The target is a tetratrico peptide repeat group 5 domain-containing protein from Tumebacillus, possibly just one domain of it.

Target sequence: MSWQLEIEHGYELYRQGDHRATLAHFARLRDAYPEVAQVWNESGAMYDRMGEEEQAAPLYERALALGLAGEELLDCLICLGSTYRNISRIEDAVRCLEEAQRLEPGNLAVRAFLSLALVEAGRGVEAVQILGQTLLQESQDANLQRYARALGTYFAASGKQSENG

Starting nanobody (numbered sequentially, as is the target): EVQLVESGGGLVQPGGSLRLSCAASGGTSRIYTMGWFRQAPGKEREFVAAIFMVLGFTAYADSVKGRFTISADNSKNTAYLQMNSLKPEDTAVYYCAKGLGLANKDWGQGTLVTVSS

In silico complex, binder last:
Amino acid sequence: MSWQLEIEHGYELYRQGDHRATLAHFARLRDAYPEVAQVWNESGAMYDRMGEEEQAAPLYERALALGLAGEELLDCLICLGSTYRNISRIEDAVRCLEEAQRLEPGNLAVRAFLSLALVEAGRGVEAVQILGQTLLQESQDANLQRYARALGTYFAASGKQSENG
Amino acid sequence: EVQLVESGGGLVQPGGSLRLSCAASGGTSRIYTMGWFRQAPGKEREFVAAIFMVLGFTAYADSVKGRFTISADNSKNTAYLQMNSLKPEDTAVYYCAKGLGLANKDWGQGTLVTVSS
């Protein structure tokens, strides 16, 4: 049976509510397919779904080391970054999410998760800049757009104040 | 399009050390993962170690864990494999690869490591 089908079976066990069997199944997959990055990635995601973020982090890390590409790479960086924030590894969360941003600068989910990590890192001014510029870029609301030039200036100035402080 | 060049192989006695290098050049895509495989005579290629270049996460085959260390210089697109406490069973041609997923076929030409008493 392919590892893709075995992952699907693991999700079926999870949907049935048998968490112990689910984790045992993914542990067997990691033993059988130790070089398949997606097996490690999905193992991390499973621990994450169960609220076991401390166990999820090293599994995501190994998935990245083994090689992910495209959407899987981006999703893993987002999930690992969010996991790091949840376990209070804030500097690691920021580094991870900044890499996700470099991979896909226009990704709004990345901007949201990065902003959350930045607030936790005491860099809330940067978070306001990111989300404020995103609001101006993405909203078509006429009430907001009437003030876009002024707000754009003020969002940019917030970062200048923080960097000089 | 990406060219991978391995170096650092040689003949060494059991218990000795070698350091392999893999430099990547060409191509337009950022390299996120680099790693090493090896192939002993009459055997299939097997995974040795890999690194996520920018953030430094590593993975090792059980047979080399604790003896081998992979590292990276992301600014040079170069990965290094420090091999300590070498054993005769480490004798193989070592191949560098980028993107170690199932479909990745970008290999260097290899560098021979011989461990012989």
């Amino acid at each position: 049976m392919s590892w893709q089908l075995e992952i699907e079976h693991g999700y079926e066990l999870y949907r049935q509510g048998d968490h112990r069997a689910t984790l045992a199944h993914f542990a067997r997959l990691r033993d059988a397919y130790p070089e398949v990055a997606q097996v490690w990635n999905e193992s991390g995601a499973m621990y994450d779904r169960m609220g076991e973020e401390e166990q999820a982090a090293p599994l995501y890390e190994r998935a990245l080391a083994l090689g992910l590409a495209g959407e899987e790479l981006l999703d893993c960086l987002i999930c690992l970054g969010s996991t790091y924030r949840n376990i209070s590894r804030i500097e690691d969360a920021v580094r991870c999410l900044e890499e996700a941003q470099r991979l896909e600068p226009g990704n709004l989910a990345v901007r949201a998760f990065l902003s959350l990590a930045l607030v936790e890192a005491g860099r809330g001014v940067e978070a306001v800049q990111i989300l404020g510029q995103t609001l101006l870029q993405e909203s078509q609301d006429a009430n907001l757009q009437r003030y876009a030039r002024a707000l754009g200036t003020y969002f940019a100035a917030s970062g200048k104040q923080s960097e000089n402080g | 399009e990406v060219q991978l060049v391995e170096s650092g192989g040689g003949l060494v006695q059991p218990g000795g050390s070698l350091r392999l290098s893999c430099a990547a050049s060409g191509g337009t895509s950022r390299i996120y993962t680099m790693g090493w495989f090896r192939q002993a005579p009459g055997k299939e290629r097997e995974f040795v170690a890999a690194i996520f270049m920018v953030l430094g996460f590593t993975a090792y085959a059980d047979s080399v864990k604790g003896r081998f260390t992979i590292s990276a210089d992301n600014s040079k697109n170069t990965a290094y494999l420090q091999m300590n406490s070498l054993k005769p069973e480490d004798t193989a041609v070592y191949y560098c690869a980028k993107g170690l997923g199932l479909a990745n076929k970008d290999w260097g030409q290899g560098t021979l490591v011989t461990v012989s008493s």

The structures and binding effects described here may be plausible, but all are computed and none is measured.

## Variant 1: positions 50 and 51

Ala50Gln and Ile51Leu, both in the binder's CDR2, rank far worse than the starting design, which remains the template. The original residues only graze target Ala65, and the variant has no reliable pose. Glutamine may need more room than alanine leaves beside this helix, although the two substitutions cannot be judged separately.

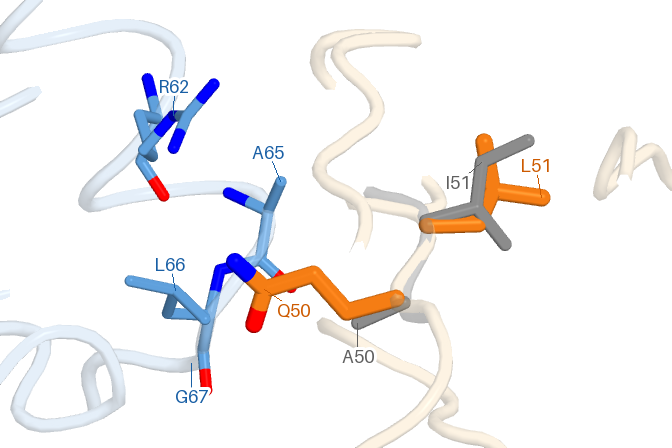
Ala50Gln and Ile51Leu are overlaid on the template's pose near target Arg62, Ala65, Leu66 and Gly67, with old side chains gray, new ones orange and target residues blue. Each close-up shows one of several predicted models, with close polar atoms joined by dashes; the text follows the consensus of the predictions, so the two can differ.

## Variant 2: positions 33 and 50

With Thr33Lys in CDR1 and Ala50Trp in CDR2, the modelled interface deteriorates sharply. In the template, Thr33 hydrogen-bonds to the backbone of target Leu64 and rests against Gly67. The variant cannot be placed with confidence. Both replacements are much larger, so crowding against the target's main chain is a reasonable inference.

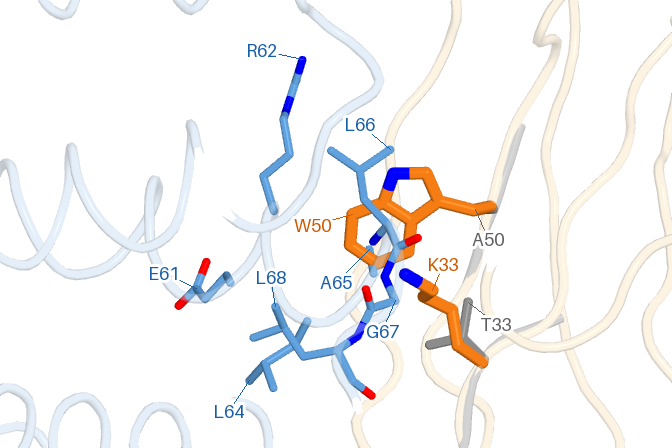
Thr33Lys and Ala50Trp are superimposed on the template's pose beside target Leu64 to Leu68.

## Variant 3: positions 33 and 100

Thr33Met, paired with Leu100Phe in CDR3, is predicted to be severely damaging. No dependable binding arrangement emerges. Methionine lacks threonine's hydroxyl and reaches farther, while phenylalanine adds bulk where Leu100 only brushed target Gly67. Either could disturb the fit against this loop.

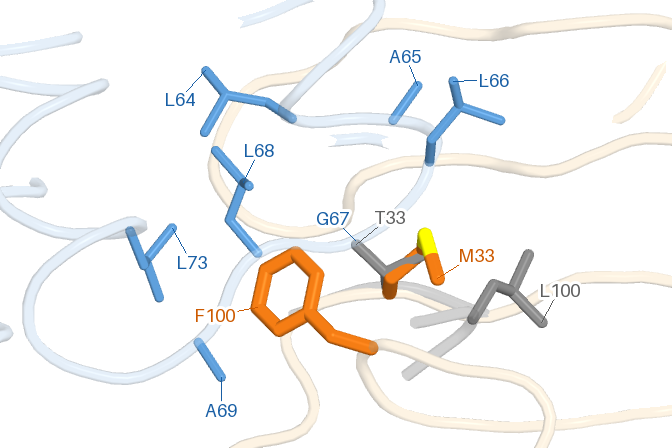
Thr33Met and Leu100Phe appear on the template's pose near target Leu64, Gly67, Ala69 and Leu73.

## Variant 4: positions 32 and 99

Tyr32Ser in CDR1 and Gly99Pro in CDR3 rank better, and this variant becomes the template. Serine gives up most of the tyrosine's contact with target Leu73 and Leu103. Proline, however, settles against target Gly67, where glycine made no lasting contact, and binder Phe52 now also reaches target Glu99. The new packing or a stiffer CDR3 may outweigh the lost ring, but neither substitution is tested alone.

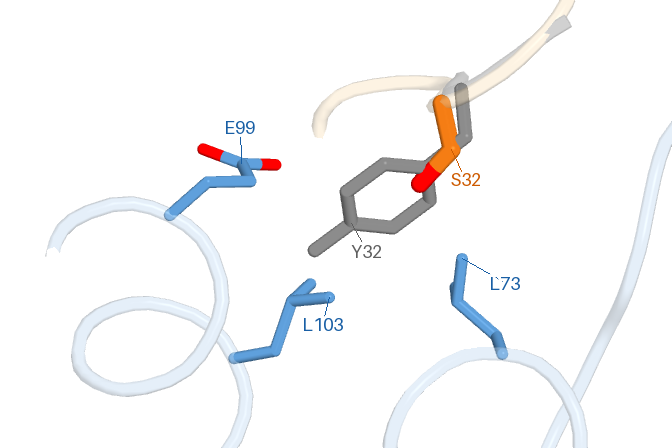
Tyr32Ser is shown with target Leu73, Glu99 and Leu103.

## Variant 5: positions 32 and 52

Predicted affinity falls with Ser32Asp and the CDR2 substitution Phe52His, so neither is kept. Aspartate forms a salt bridge with target Arg102 but also lies near the like-charged Glu99. Histidine retains the phenylalanine's contact with target Leu64 while losing Leu73, Leu77 and Glu99, and binder Leu55 loses target Cys96. A smaller, more polar ring probably suits this leucine patch poorly, and the salt bridge does not rescue the pair.

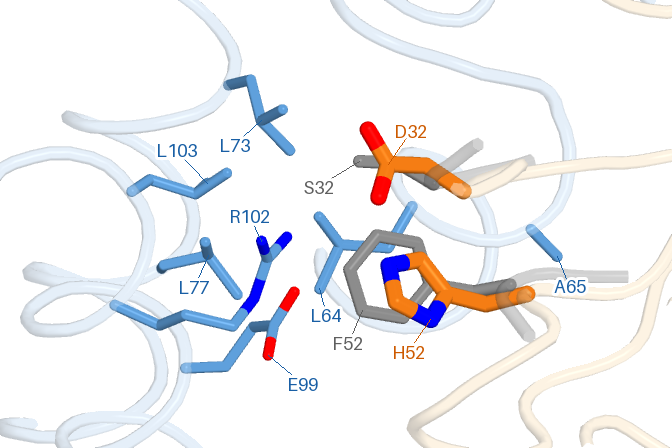
Ser32Asp and Phe52His are drawn with target Leu64, Leu73, Leu77, Glu99 and Arg102.

## Variant 6: positions 55 and 99

Combining Leu55Glu in CDR2 with Pro99Asn ranks far worse and leaves the pose uncertain. In the template, Leu55 lies against target Arg95 and Cys96, and Pro99 against Gly67. Both nonpolar side chains become polar. Glutamate might pair with the arginine, but it would also bring negative charge near target Glu99, a possible contributor to the decline.

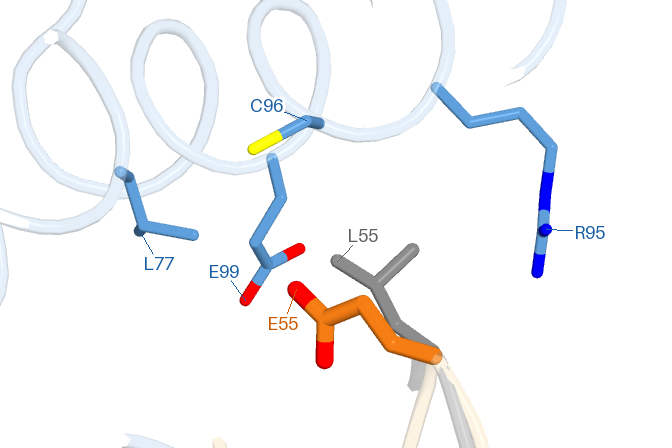
Leu55Glu is overlaid on the template's pose beside target Leu77, Arg95, Cys96 and Glu99.

## Variant 7: position 100

The modelled interface improves with Leu100Asn alone, which is carried into the template. Leucine only skimmed target Ala69, and asparagine makes no persistent target contact, while nearby binder Leu102 gains packing against target Gln38. The benefit therefore looks indirect: a polar residue may suit a position that buries little against the target, or may let CDR3 settle differently.

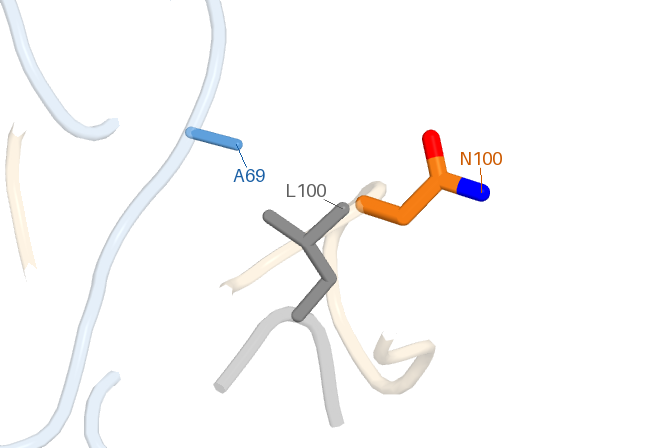
Leu100Asn is shown near target Ala69.

## Variant 8: positions 32 and 99

Ser32Tyr and Pro99Ile together are predicted to be advantageous, and both enter the template. The restored tyrosine packs against target Leu73, Glu99 and Leu103 and hydrogen-bonds to Glu99, whereas serine scarcely reached the leucines. Isoleucine only grazes target Leu66 and Gly67, a lighter contact than proline made. Binder Leu102 shifts from target Gln38 and Glu72 to Val36.

Tyrosine's ring and hydroxyl are a natural match for leucines bordered by a carboxylate, though its share of the gain is not isolated. The result also suggests that variant 4 did not owe its advantage to serine.

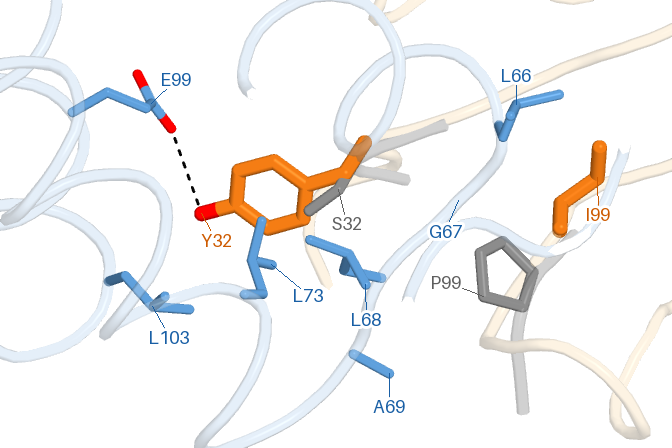
Ser32Tyr and Pro99Ile are drawn with target Leu66, Gly67, Leu73, Glu99 and Leu103.

## Variant 9: position 52

Phe52Tyr leaves the ranking essentially unchanged and is not adopted. The ring keeps target Leu64 but exchanges Leu73 and Leu77 for packing and a hydrogen bond with Glu99. Binder Leu55 also reaches that glutamate, while Tyr32 loses both its bond and its packing there. The new hydrogen bond appears to replace an existing one, with no net benefit.

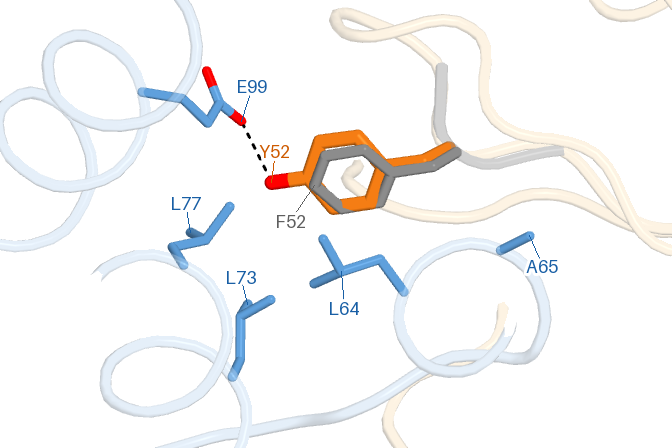
Phe52Tyr is shown among target Leu64, Ala65, Leu73, Leu77 and Glu99.

## Variant 10: position 59

Ala59Trp, in CDR2, ranks worse and is dropped. Tryptophan adds target Arg62 to alanine's contact with Leu66, and binder Lys65 no longer sits near that arginine's like charge. Binder Leu55 and Ile99 gain packing on target Glu99 and Gly67, respectively. Yet Tyr32 loses its hydrogen bond and packing with Glu99. The large ring may shift the binder unfavorably, although the contacts do not clearly account for the net loss.

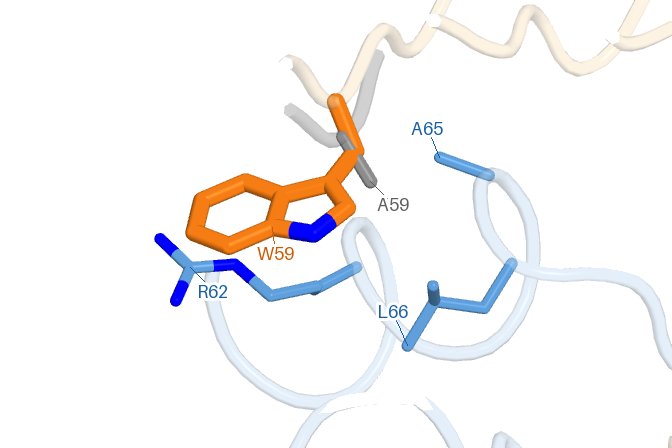
Ala59Trp is drawn beside target Arg62, Ala65 and Leu66.

## Variant 11: position 51

Ile51Ala is predicted to be tolerated, without a gain that would change the template. Both residues make only marginal contact with target Ala65, and binder Ile99 now packs against Gly67. The side chain at position 51 seems to contribute little directly to the interface.

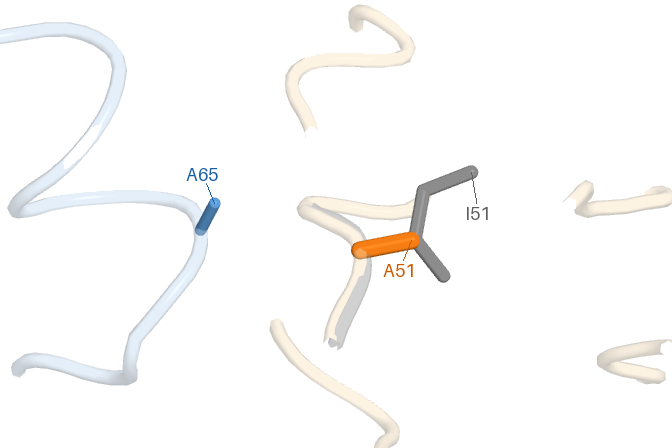
Ile51Ala is shown next to target Ala65.

## Variant 12: positions 33 and 50

Predicted affinity falls steeply with Thr33Asp and Ala50Tyr, and no trustworthy pose is found. Threonine's hydroxyl can donate a hydrogen bond to a backbone carbonyl such as that of target Leu64, which a charged aspartate cannot. Tyrosine meanwhile brings a large ring to the spot beside target Ala65. Lost bonding and crowding are both plausible, and the pair does not distinguish them.

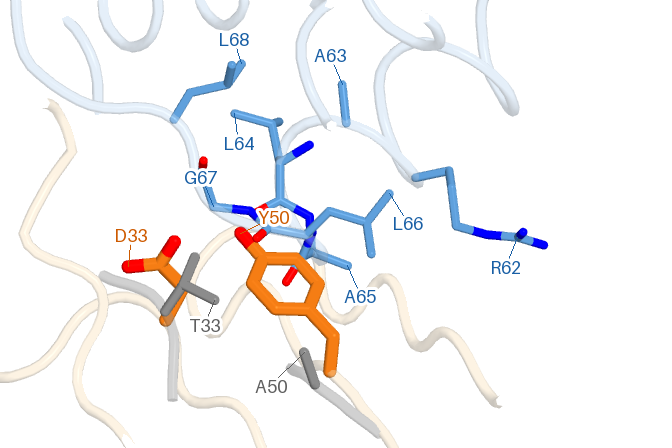
Thr33Asp and Ala50Tyr are superimposed on the template's pose along target Arg62 to Leu68.

## Variant 13: positions 55 and 58

The CDR2 pair Leu55Phe and Thr58Arg ranks about level with the template, which is retained. Phenylalanine preserves leucine's packing on target Arg95 and Cys96 and extends it to Glu99. Arginine, like threonine, only brushes target Arg62 and Ala65. Position 55 apparently accepts a larger hydrophobic group, though the extra contact brings no evident reward in this pair.

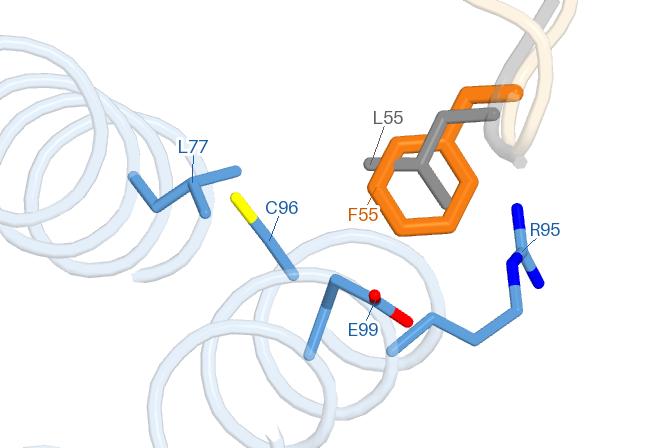
Leu55Phe is drawn with target Leu77, Arg95, Cys96 and Glu99.

## Variant 14: positions 51 and 58

The modelled interface deteriorates with Ile51Leu and Thr58Asp, and the variant is set aside. Both positions keep their faint contact with target Ala65, and position 58 also with Arg62. The differences arise mainly in CDR1: binder Arg30 loses its salt bridge to target Glu99, and Tyr32 loses its bond to Glu99 and its packing on Leu73.

Binder Ile31 gains target Arg102 and Leu103, and Leu55 gains Glu99, apparently without making up the loss. The local contacts do not explain why CDR1 responds.

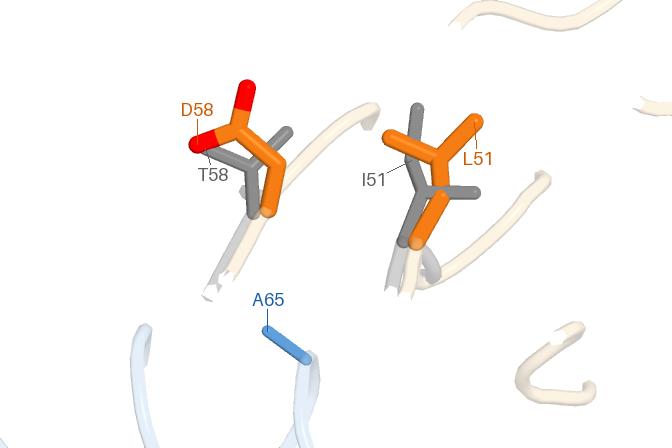
Ile51Leu and Thr58Asp are shown near target Ala65.

## Variant 15: position 58

Thr58Gly makes no appreciable difference to predicted affinity, so the template keeps threonine. Glycine loses the faint contact with target Arg62 and still skims Ala65. This suggests that the threonine side chain is dispensable for the modelled interaction.

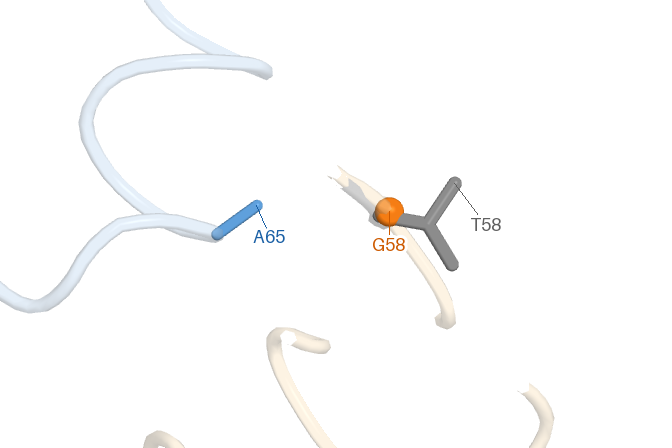
Thr58Gly is drawn beside target Ala65.

## Variant 16: positions 55 and 57

Leu55Asp with Phe57Met, both in CDR2, is predicted to be highly damaging. The variant has no well-defined pose. In the template, Phe57 covers target Glu61, Leu64 and Leu80, while Leu55 lies on Arg95 and Cys96. Flexible methionine may replace the flat ring poorly, and aspartate removes hydrophobic surface near target Glu99. The result echoes the pair containing Leu55Glu, but neither isolates the acidic residue.

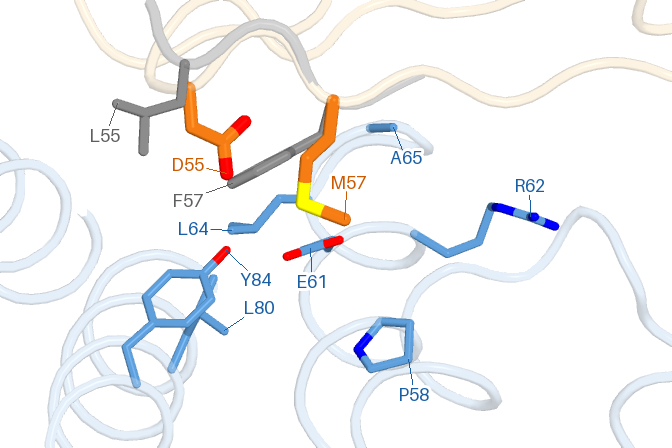
Leu55Asp and Phe57Met appear on the template's pose near target Glu61, Leu64, Leu80 and Tyr84.

## Variant 17: position 33

Thr33Ser ranks much the same as the template and is not carried forward. Serine keeps the hydrogen bond to the backbone of target Leu64 but loses the packing on Gly67, which binder Ile99 picks up. Binder Tyr60 gains a backbone hydrogen bond with target Arg62, while Tyr32 loses its bond to Glu99. A small hydroxyl-bearing residue seems sufficient here, with threonine's methyl group optional.

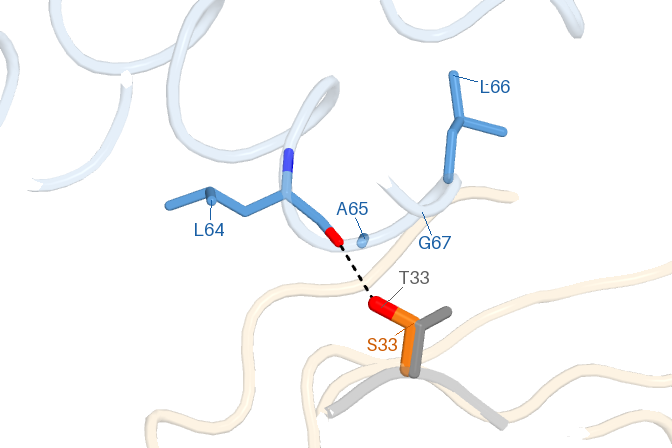
Thr33Ser is shown with target Leu64, Ala65, Leu66 and Gly67.

## Variant 18: position 52

With Phe52Gly alone, predicted affinity falls sharply, and the template stands. The ring's packing on target Leu64, Leu73 and Leu77 gives way to a marginal contact with Ala65. Binder Tyr32 also loses target Leu73 and Glu99. New contacts form, from binder Ile31 to target Leu73 and from binder Thr33 and Phe57 to target Ala65, but do not compensate. The ring probably both fills the leucine patch and supports the neighboring CDR1.

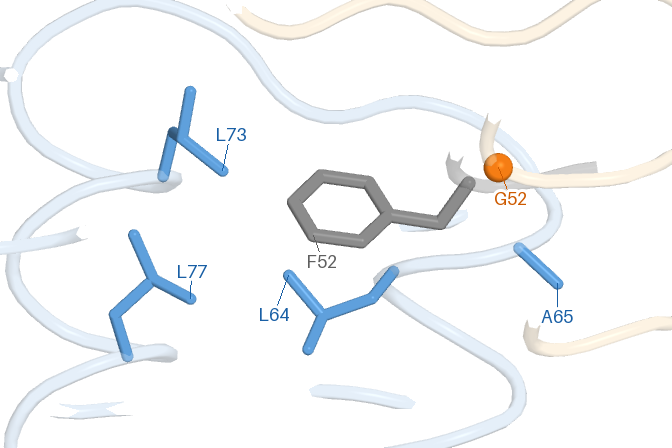
Phe52Gly is drawn with target Leu64, Ala65, Leu73 and Leu77.

## The final design and the target's preferences

The best design overall is variant 8, which ranks far better than the start and has a confidently predicted interface. Because position 32 returns to tyrosine, its only net substitutions are Gly99Ile and Leu100Asn.

Final sequence: EVQLVESGGGLVQPGGSLRLSCAASGGTSRIYTMGWFRQAPGKEREFVAAIFMVLGFTAYADSVKGRFTISADNSKNTAYLQMNSLKPEDTAVYYCAKINGLANKDWGQGTLVTVSS

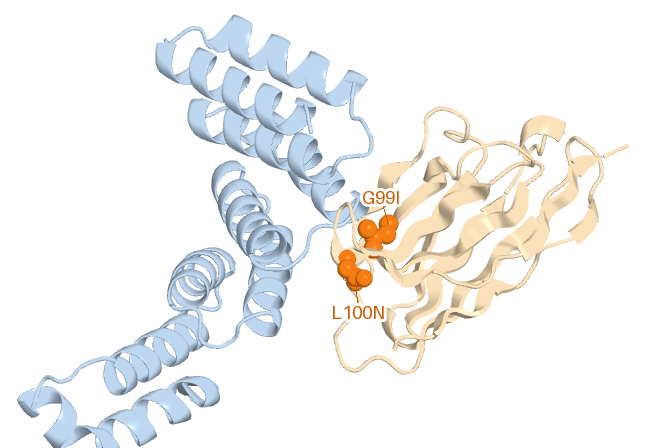
The final complex shows the target in pale blue, the binder in pale orange and the side chains that differ from the start as orange spheres.

The predictions favor a large aromatic residue at binder position 52, over target Leu64, Leu73 and Leu77, with tyrosine tolerated in place of phenylalanine. Beside it, the favored arrangement has Phe57 on target Glu61, Leu64 and Leu80, and leucine or phenylalanine at 55 on Arg95 and Cys96. Binder Tyr32 joins this hydrophobic surface to target Glu99, which also meets binder Arg30 and Val54.

Near target Leu64 to Gly67, the models prefer small side chains: threonine or serine at binder position 33 for the backbone hydrogen bond, and alanine at 50 and 59. Framework Phe47 covers target Glu35 and Leu66. In CDR3, a nonpolar residue at 99 and asparagine at 100 accompany the best results, with binder Leu102 resting on target Trp3 and Val36. Positions 51 and 58 each accept a smaller residue, although the Leu51 and Asp58 combination fares worse.

The predictions argue most directly against removing the ring at 52 or placing tryptophan at 59. Bulk at 50, long or charged residues at 33 and acids at 55 also look unfavorable, though that evidence comes only from paired substitutions. An added contact is most promising when it leaves the leucine patch covered and the existing interactions with target Glu99 intact.